Editing a nanobody against a RelE/ParE family toxin

The target is a RelE/ParE family toxin from a Sphingomonadales type II toxin-antitoxin system, possibly one domain of it: MTKFRLTPEVDSDLEDIADYIIRDNPERALSFVDEVVAKFRVIGERPESFPLVEGLPWPLRSALHGNYRILFEIIDDLPHILRVIHGARDIDSLF

The starting binder is a 121-residue nanobody: QVQLQESGGGLVQAGGSLRLSCAASGRTFGVVAYGWFRQAPGTEREFVAAIFKLGGSTYYADSVKGRFTISIDKAKNTVYLQMNSLKPEDTAVYYCAAYSVDPDLPESRYWGQGTQVTVSS

Predicted structure:
């Protein structure tokens, strides 16, 4: 059962993060993908359990995974995963 | 489902070369990365190499850097591992893995059945 949608930017975000992680642990790049997809499924099951991002005029939500944030919005009761970014990154620069 | 079929294994002399292939089929559109792993008798499965499909970034275990090259033919959905300068220590069953973000799949990671590589001294 499909519980979420992805934007095309997620694929490039995952590769960019893998490039950042890989320094001393190349296998971690692949295990990171597993972990993030598991988190996508949690978002799909309980999307409204994740907080709204403060200070935005529209309802963007954020789920934490380690030092990374998964940004999504709920459209017609279906979460759409928009980006996966490092937690220090300025959200305004993405939109 | 993502199905993976490895081929190209066999017996080779030390210093020789082999090229492994992994044909992917089924719901492959959502696959973001492929990997090669290996397992020798009495050991845990270990990472060998990875490739990301979109940008083509590649990663290697230290033990194979400079000797092995991972590549992908996107048109054929086939991943390759070119193994040069083979050593007896490279003897193992080699497994292909696919990593998918497809929301319609029950799993994110899929494995092939493996192909045996034996390097004689």

The target's site includes helical residues from D11 to R41, along with T2, F4 and L6 near the N terminus. It mixes acidic side chains (E15, D16, D19, D34) with nonpolar ones (A18, I22, L30, V33, V37). Numbering runs sequentially along each chain and follows no antibody scheme. Every structure and binding outcome here is computed rather than measured. Edits are always to the binder, and each mutant is built on the running best and compared with it.

What would you expect E107P to do to binding?

Prediction: Probably weaken it greatly. E107, in CDR3, only grazes the target's R41, and the mutant cannot be placed reliably on the target. So slight a contact explains little, but proline may distort the loop, and it also removes a negative charge near R41.

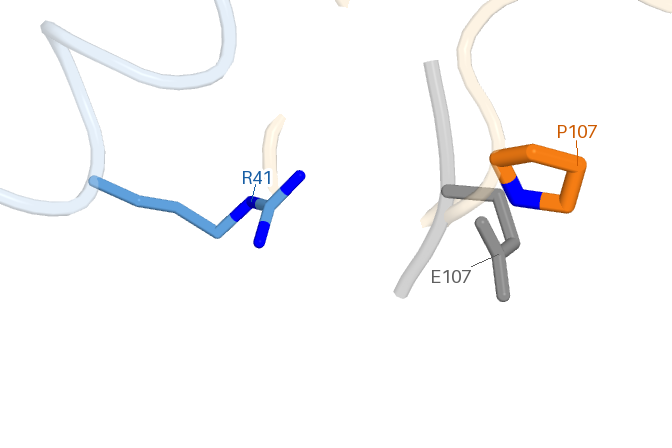
E107P beside the target's R41, with the old side chain gray, the new one orange and target residues blue. Dashes in these pictures mark polar contacts in a single prediction; the discussion ignores those that don't recur across predictions.

Which way does affinity move with G35F and Y59F together?

Prediction: Sharply downward, with no dependable model of the complex. G35 in CDR1 just brushes the target's L30, so a ring there may not fit. Y59 in CDR2 lies against the target's A18, D19 and I22 and hydrogen-bonds to D19, using a hydroxyl that phenylalanine lacks. Either edit could be responsible.

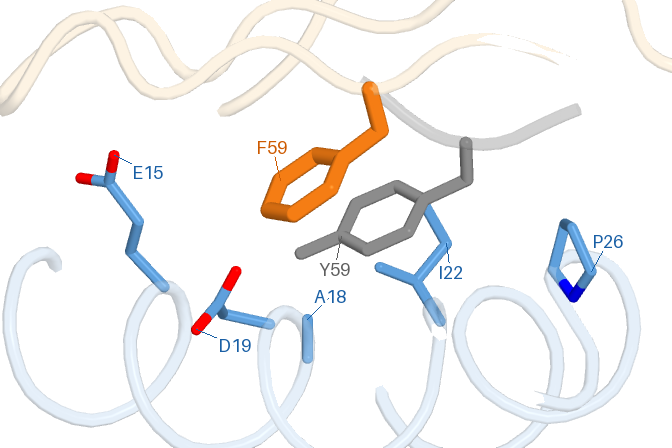
Y59F with the target's E15, A18, D19, I22 and P26.

Does the mutant with L54W and V101L bind better or worse than the running best?

Prediction: Worse. In CDR2, L54 touches the target's D11 and S12, whereas tryptophan gives up S12 and hydrogen-bonds to D11. In CDR3, leucine at 101 keeps the target's L6 but trades V37 for L14. The binder's G55 and G56 lose their backbone hydrogen bonds to the target's E15, and its V32 leaves the target's V33. The added bulk may push these neighbors out of place.

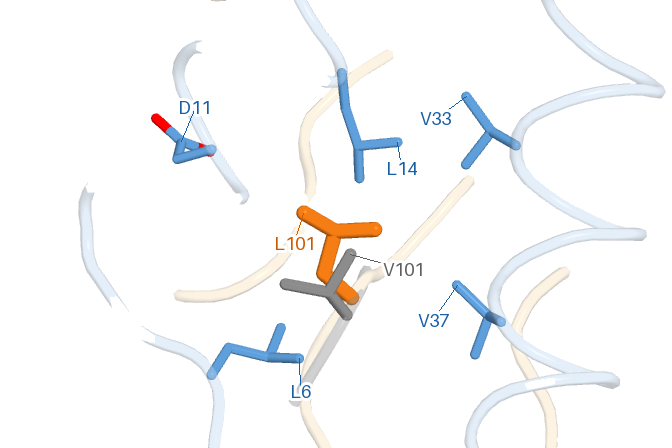
V101L among the target's L6, D11, L14, V33 and V37.

Can you tell how binding shifts, if at all, with F52L and Y59L?

Prediction: It shifts far downward, and the binding mode becomes uncertain. F52 in CDR2 rests against the target's E15, A18 and V33, with Y59 covering the adjoining patch. Leucines keep the nonpolar character, but perhaps cannot cover the helices as these flat rings do. The two effects cannot be separated.

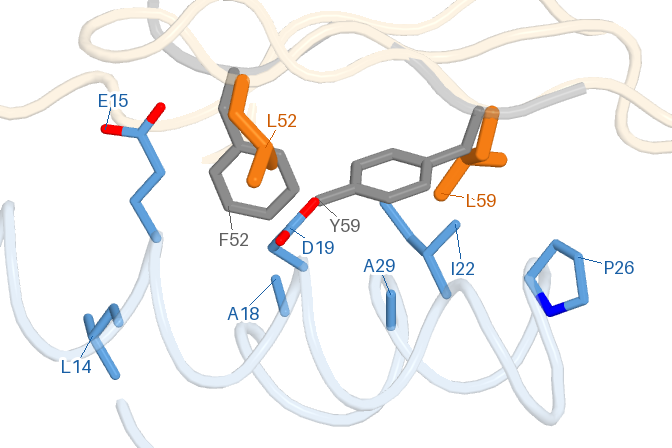
F52L and Y59L near the target's L14, E15, A18, D19, I22, P26 and A29.

What should L105E do to the strength of binding?

Prediction: Probably reduce it greatly, leaving no trustworthy placement. L105 in CDR3 hydrogen-bonds to the target's R41 through its backbone, which glutamate could also do, so the contact does not explain the result. Another acid among the binder's D102, D104 and E107 may unsettle the loop.

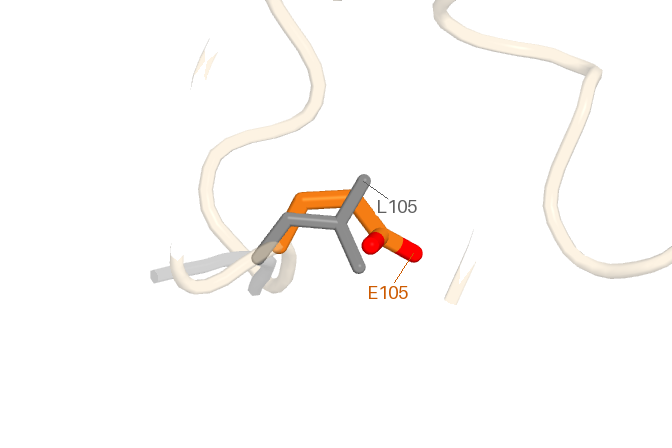
L105E, with no target residue near enough to be drawn.

In which direction do A50P and Y99L take affinity?

Prediction: Downward. Position 50 in CDR2 touches the target's L30 as either residue. Y99 in CDR3 spans the target's L30 and D34, while leucine meets V33 and D34. The binder's Y59 gains the target's P26 but loses its bond to the D19 backbone, and the binder's V32 and F37 lose V33 and E27 respectively. Reduced cover of L30 may contribute, as may proline's strain on the strand.

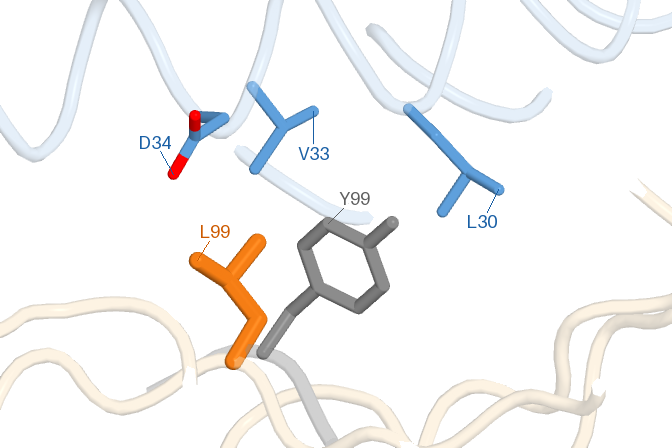
Y99L against the target's L30, V33 and D34.

Would a mutant carrying G55V and D104P bind better or worse?

Prediction: Much worse, with no reliable bound structure. G55 in CDR2 makes a backbone hydrogen bond to the target's E15, and D104 in CDR3 hydrogen-bonds to the target's T2. Branched valine may disturb the turn, while proline removes a polar side chain and restricts the backbone. Neither can be singled out.

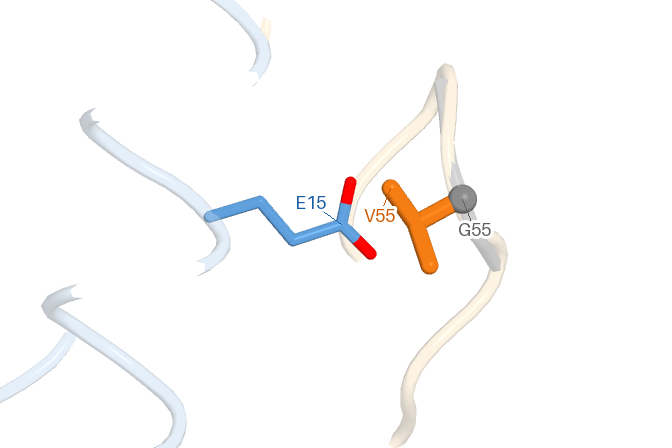
G55V laid onto the earlier design's pose, beside the target's E15.

How does binding shift with G55S alone?

Prediction: It shifts steeply downward, and the complex is again unresolved. Serine could in principle keep the backbone bond to the target's E15. The turn may favor glycine's flexibility, with a short side chain offering too little in return.

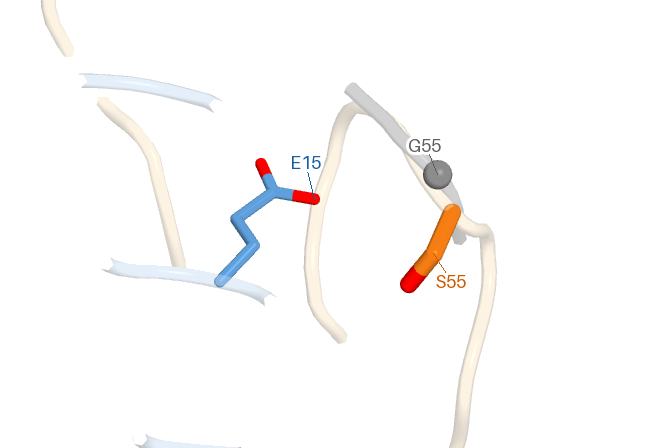
G55S next to the target's E15.

What do you expect from G55R combined with R109T?

Prediction: Probably stronger binding, so this mutant becomes the running best. R55 keeps the backbone bond to the target's E15, lies along that residue, hydrogen-bonds to S12 and forms salt bridges with D16 and D19. In CDR3, T109 replaces a salt bridge to the target's D34 with a hydrogen bond. Arginine's reach and charge plausibly suit this acidic helix where serine does not, although neither edit is tested alone.

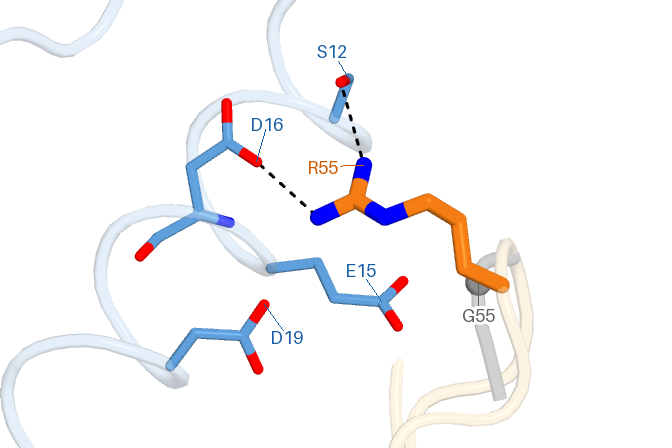
G55R with the target's S12, E15, D16 and D19.

Where does affinity go with F52R?

Prediction: Far downward, with no convincing fit to the target. Although acids lie nearby, the binder's F52 sits against the target's nonpolar A18 and V33 as well as E15. Arginine probably brings a charge into a spot better filled by a hydrophobic ring.

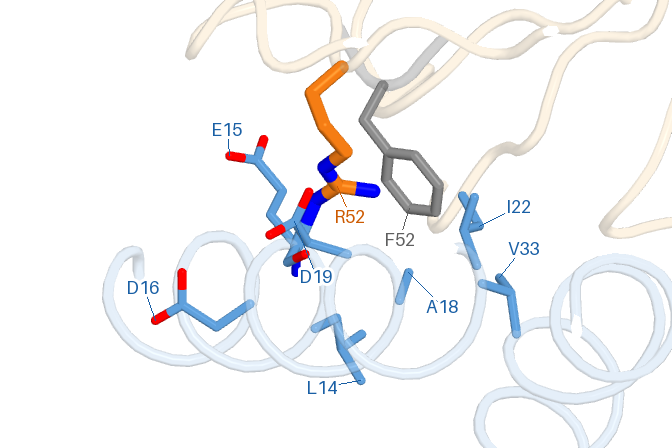
F52R among the target's L14, E15, D16, A18, D19, I22 and V33.

Is binding better or worse with R55P and S100G?

Prediction: Far worse, and the binder's position is left in doubt. Proline cannot make R55's salt bridges to the target's D16 and D19, and has no backbone NH to offer E15. S100 in CDR3 only skims the target's V37, but glycine there could loosen the loop and share the blame.

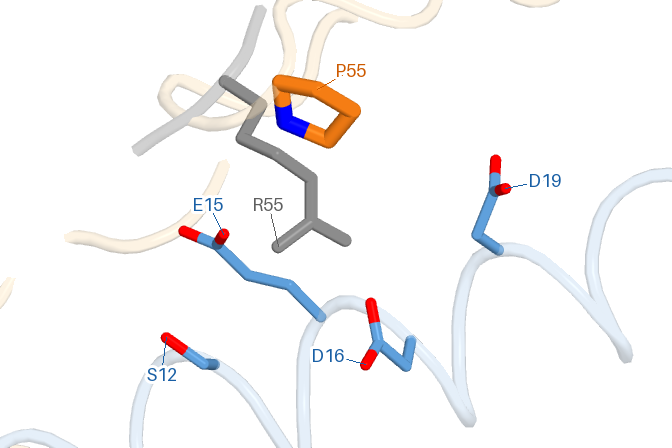
R55P beside the target's S12, E15, D16 and D19.

Does V101T shift binding, and if so, how?

Prediction: It shifts upward, and T101 joins R55 and T109 in the running best. Valine touches the target's L6 and V37, while threonine keeps only V37, so the contacts do not explain the gain. Threonine has valine's branched shape, and its hydroxyl may suit a partly exposed position.

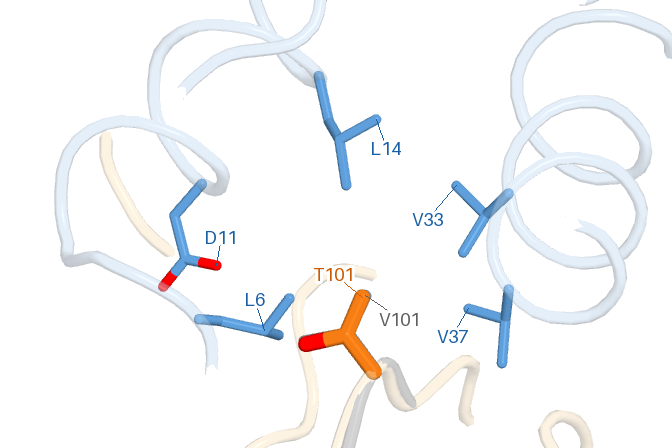
V101T among the target's L6, D11, L14, V33 and V37.

What effect would you expect from R55N with S108Y?

Prediction: Probably much weaker binding, with no settled arrangement of the two chains. Asparagine is neutral and shorter than R55, so the salt bridges to the target's D16 and D19 cannot survive. S108 in CDR3 hydrogen-bonds to the target's D34 and nestles against V37, where tyrosine may be too large. Either could account for the drop.

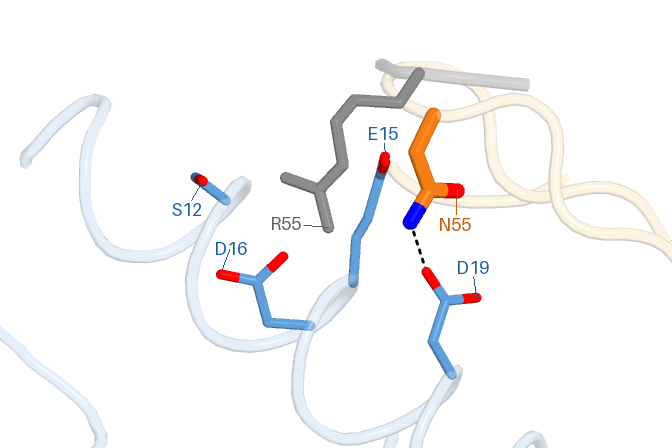
R55N with the target's S12, E15, D16 and D19.

Which way does P103M move affinity?

Prediction: Steeply downward, and no credible complex emerges. P103 in CDR3 rests on the target's T2 and F4. Methionine is also nonpolar but much more flexible, which suggests that proline helps hold the loop in shape.

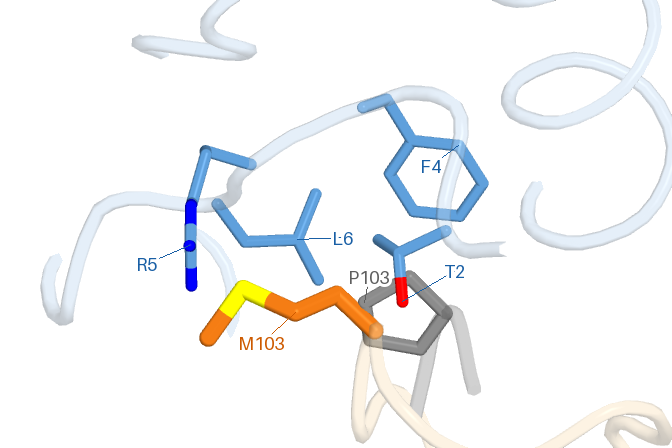
P103M near the target's T2, F4, R5 and L6.

Does the mutant with S57I and D104H bind better or worse than the running best?

Prediction: Much worse. S57 in CDR2 hydrogen-bonds to the target's E15 through both backbone and side chain, whereas isoleucine merely touches E15 and D19. H104 touches the target's T2 without D104's hydrogen bond. The binder's R55 also swaps its salt bridge with D19 for one with E15. Together the edits replace polar bonds with simple contact, which probably suits these polar partners poorly.

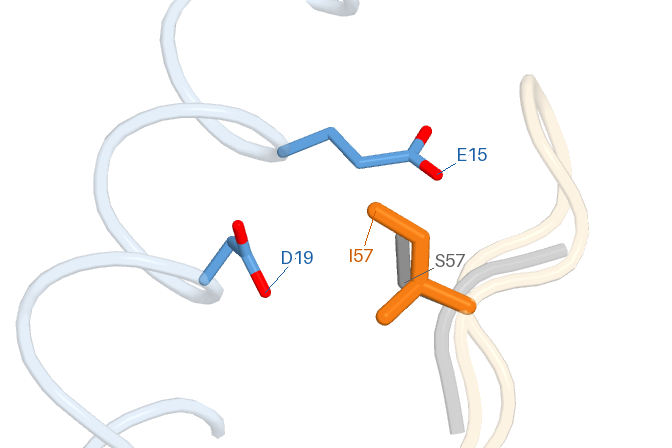
S57I against the target's E15 and D19.

How does binding shift with F52L and Y99H?

Prediction: It shifts far downward. F52 reaches the target's E15, A18, A29 and V33, but leucine retains only E15. H99 keeps the target's L30 and hydrogen-bonds to D34, yet loses Y99's contact with V33. The binder's V32 also leaves V33 for D11. Uncovering this nonpolar patch is a likely cause, though the edits are not separated.

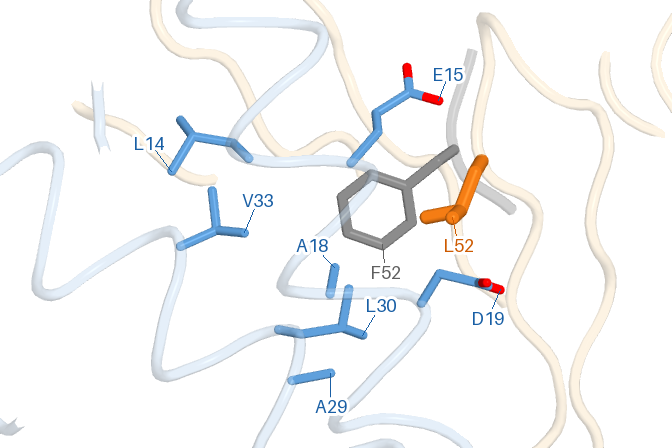
F52L among the target's L14, E15, A18, D19, A29, L30 and V33.

What would you expect Y59G to do to binding?

Prediction: Probably strengthen it, and the edit is kept. Glycine gives up tyrosine's contact with the target's A18 and its hydrogen bond to D19, and only grazes I22 and P26. However, the binder's F52 now reaches I22 and L30, and its L54 gains a backbone bond to E15, while L54 leaves D11 and P103 leaves T2. Removing the side chain may let CDR2 settle differently. Phenylalanine and leucine would not free as much space, and both came with other edits.

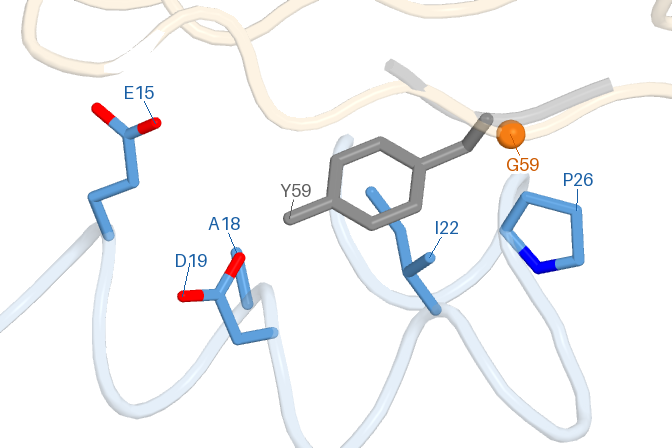
Y59G with the target's E15, A18, D19, I22 and P26.

The overall best carries G55R, Y59G, V101T and R109T, has a confidently modelled interface, and is predicted to bind far better than the start: QVQLQESGGGLVQAGGSLRLSCAASGRTFGVVAYGWFRQAPGTEREFVAAIFKLRGSTGYADSVKGRFTISIDKAKNTVYLQMNSLKPEDTAVYYCAAYSTDPDLPESTYWGQGTQVTVSS

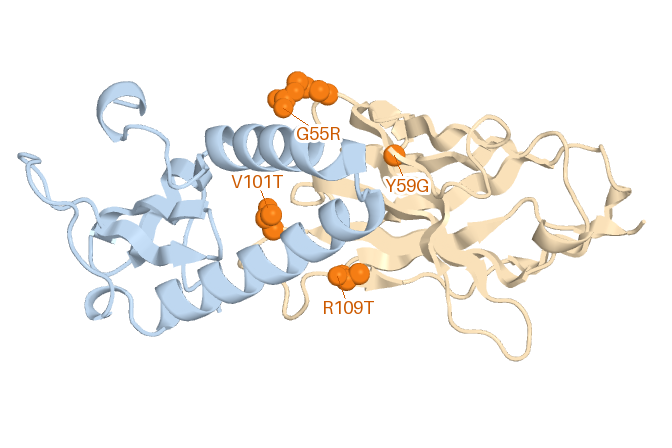
The whole final complex, with the target pale blue, the binder pale orange and the side chains that differ from the start as orange spheres.

For this target, the predictions favor a hydrophobic center with polar edges. The binder's F52 and Y99, supported by V32, F37, F47 and A50, cover the nonpolar surface around the target's L30 and V33, and the best designs keep large aromatic rings at 52 and 99. Along the acidic helix, they have arginine at 55 for the target's D16 and D19, serine at 57, and a backbone from 54 to 57 able to hydrogen-bond to E15. Position 59 does better as glycine than as tyrosine in that setting.

In CDR3, the predictions favor threonine at 101 beside the target's V37 and proline at 103 against F4. They retain D104 for the target's T2, L105 with its backbone bond to R41, and small hydroxyl side chains at 108 and 109 for D34. They argue against arginine at 52, serine at 55, methionine at 103, glutamate at 105 and proline at 107. Added bulk at 35, 54, 101 or 108 and new prolines at 50, 55 or 104 also look unfavorable, though that evidence comes only from paired edits.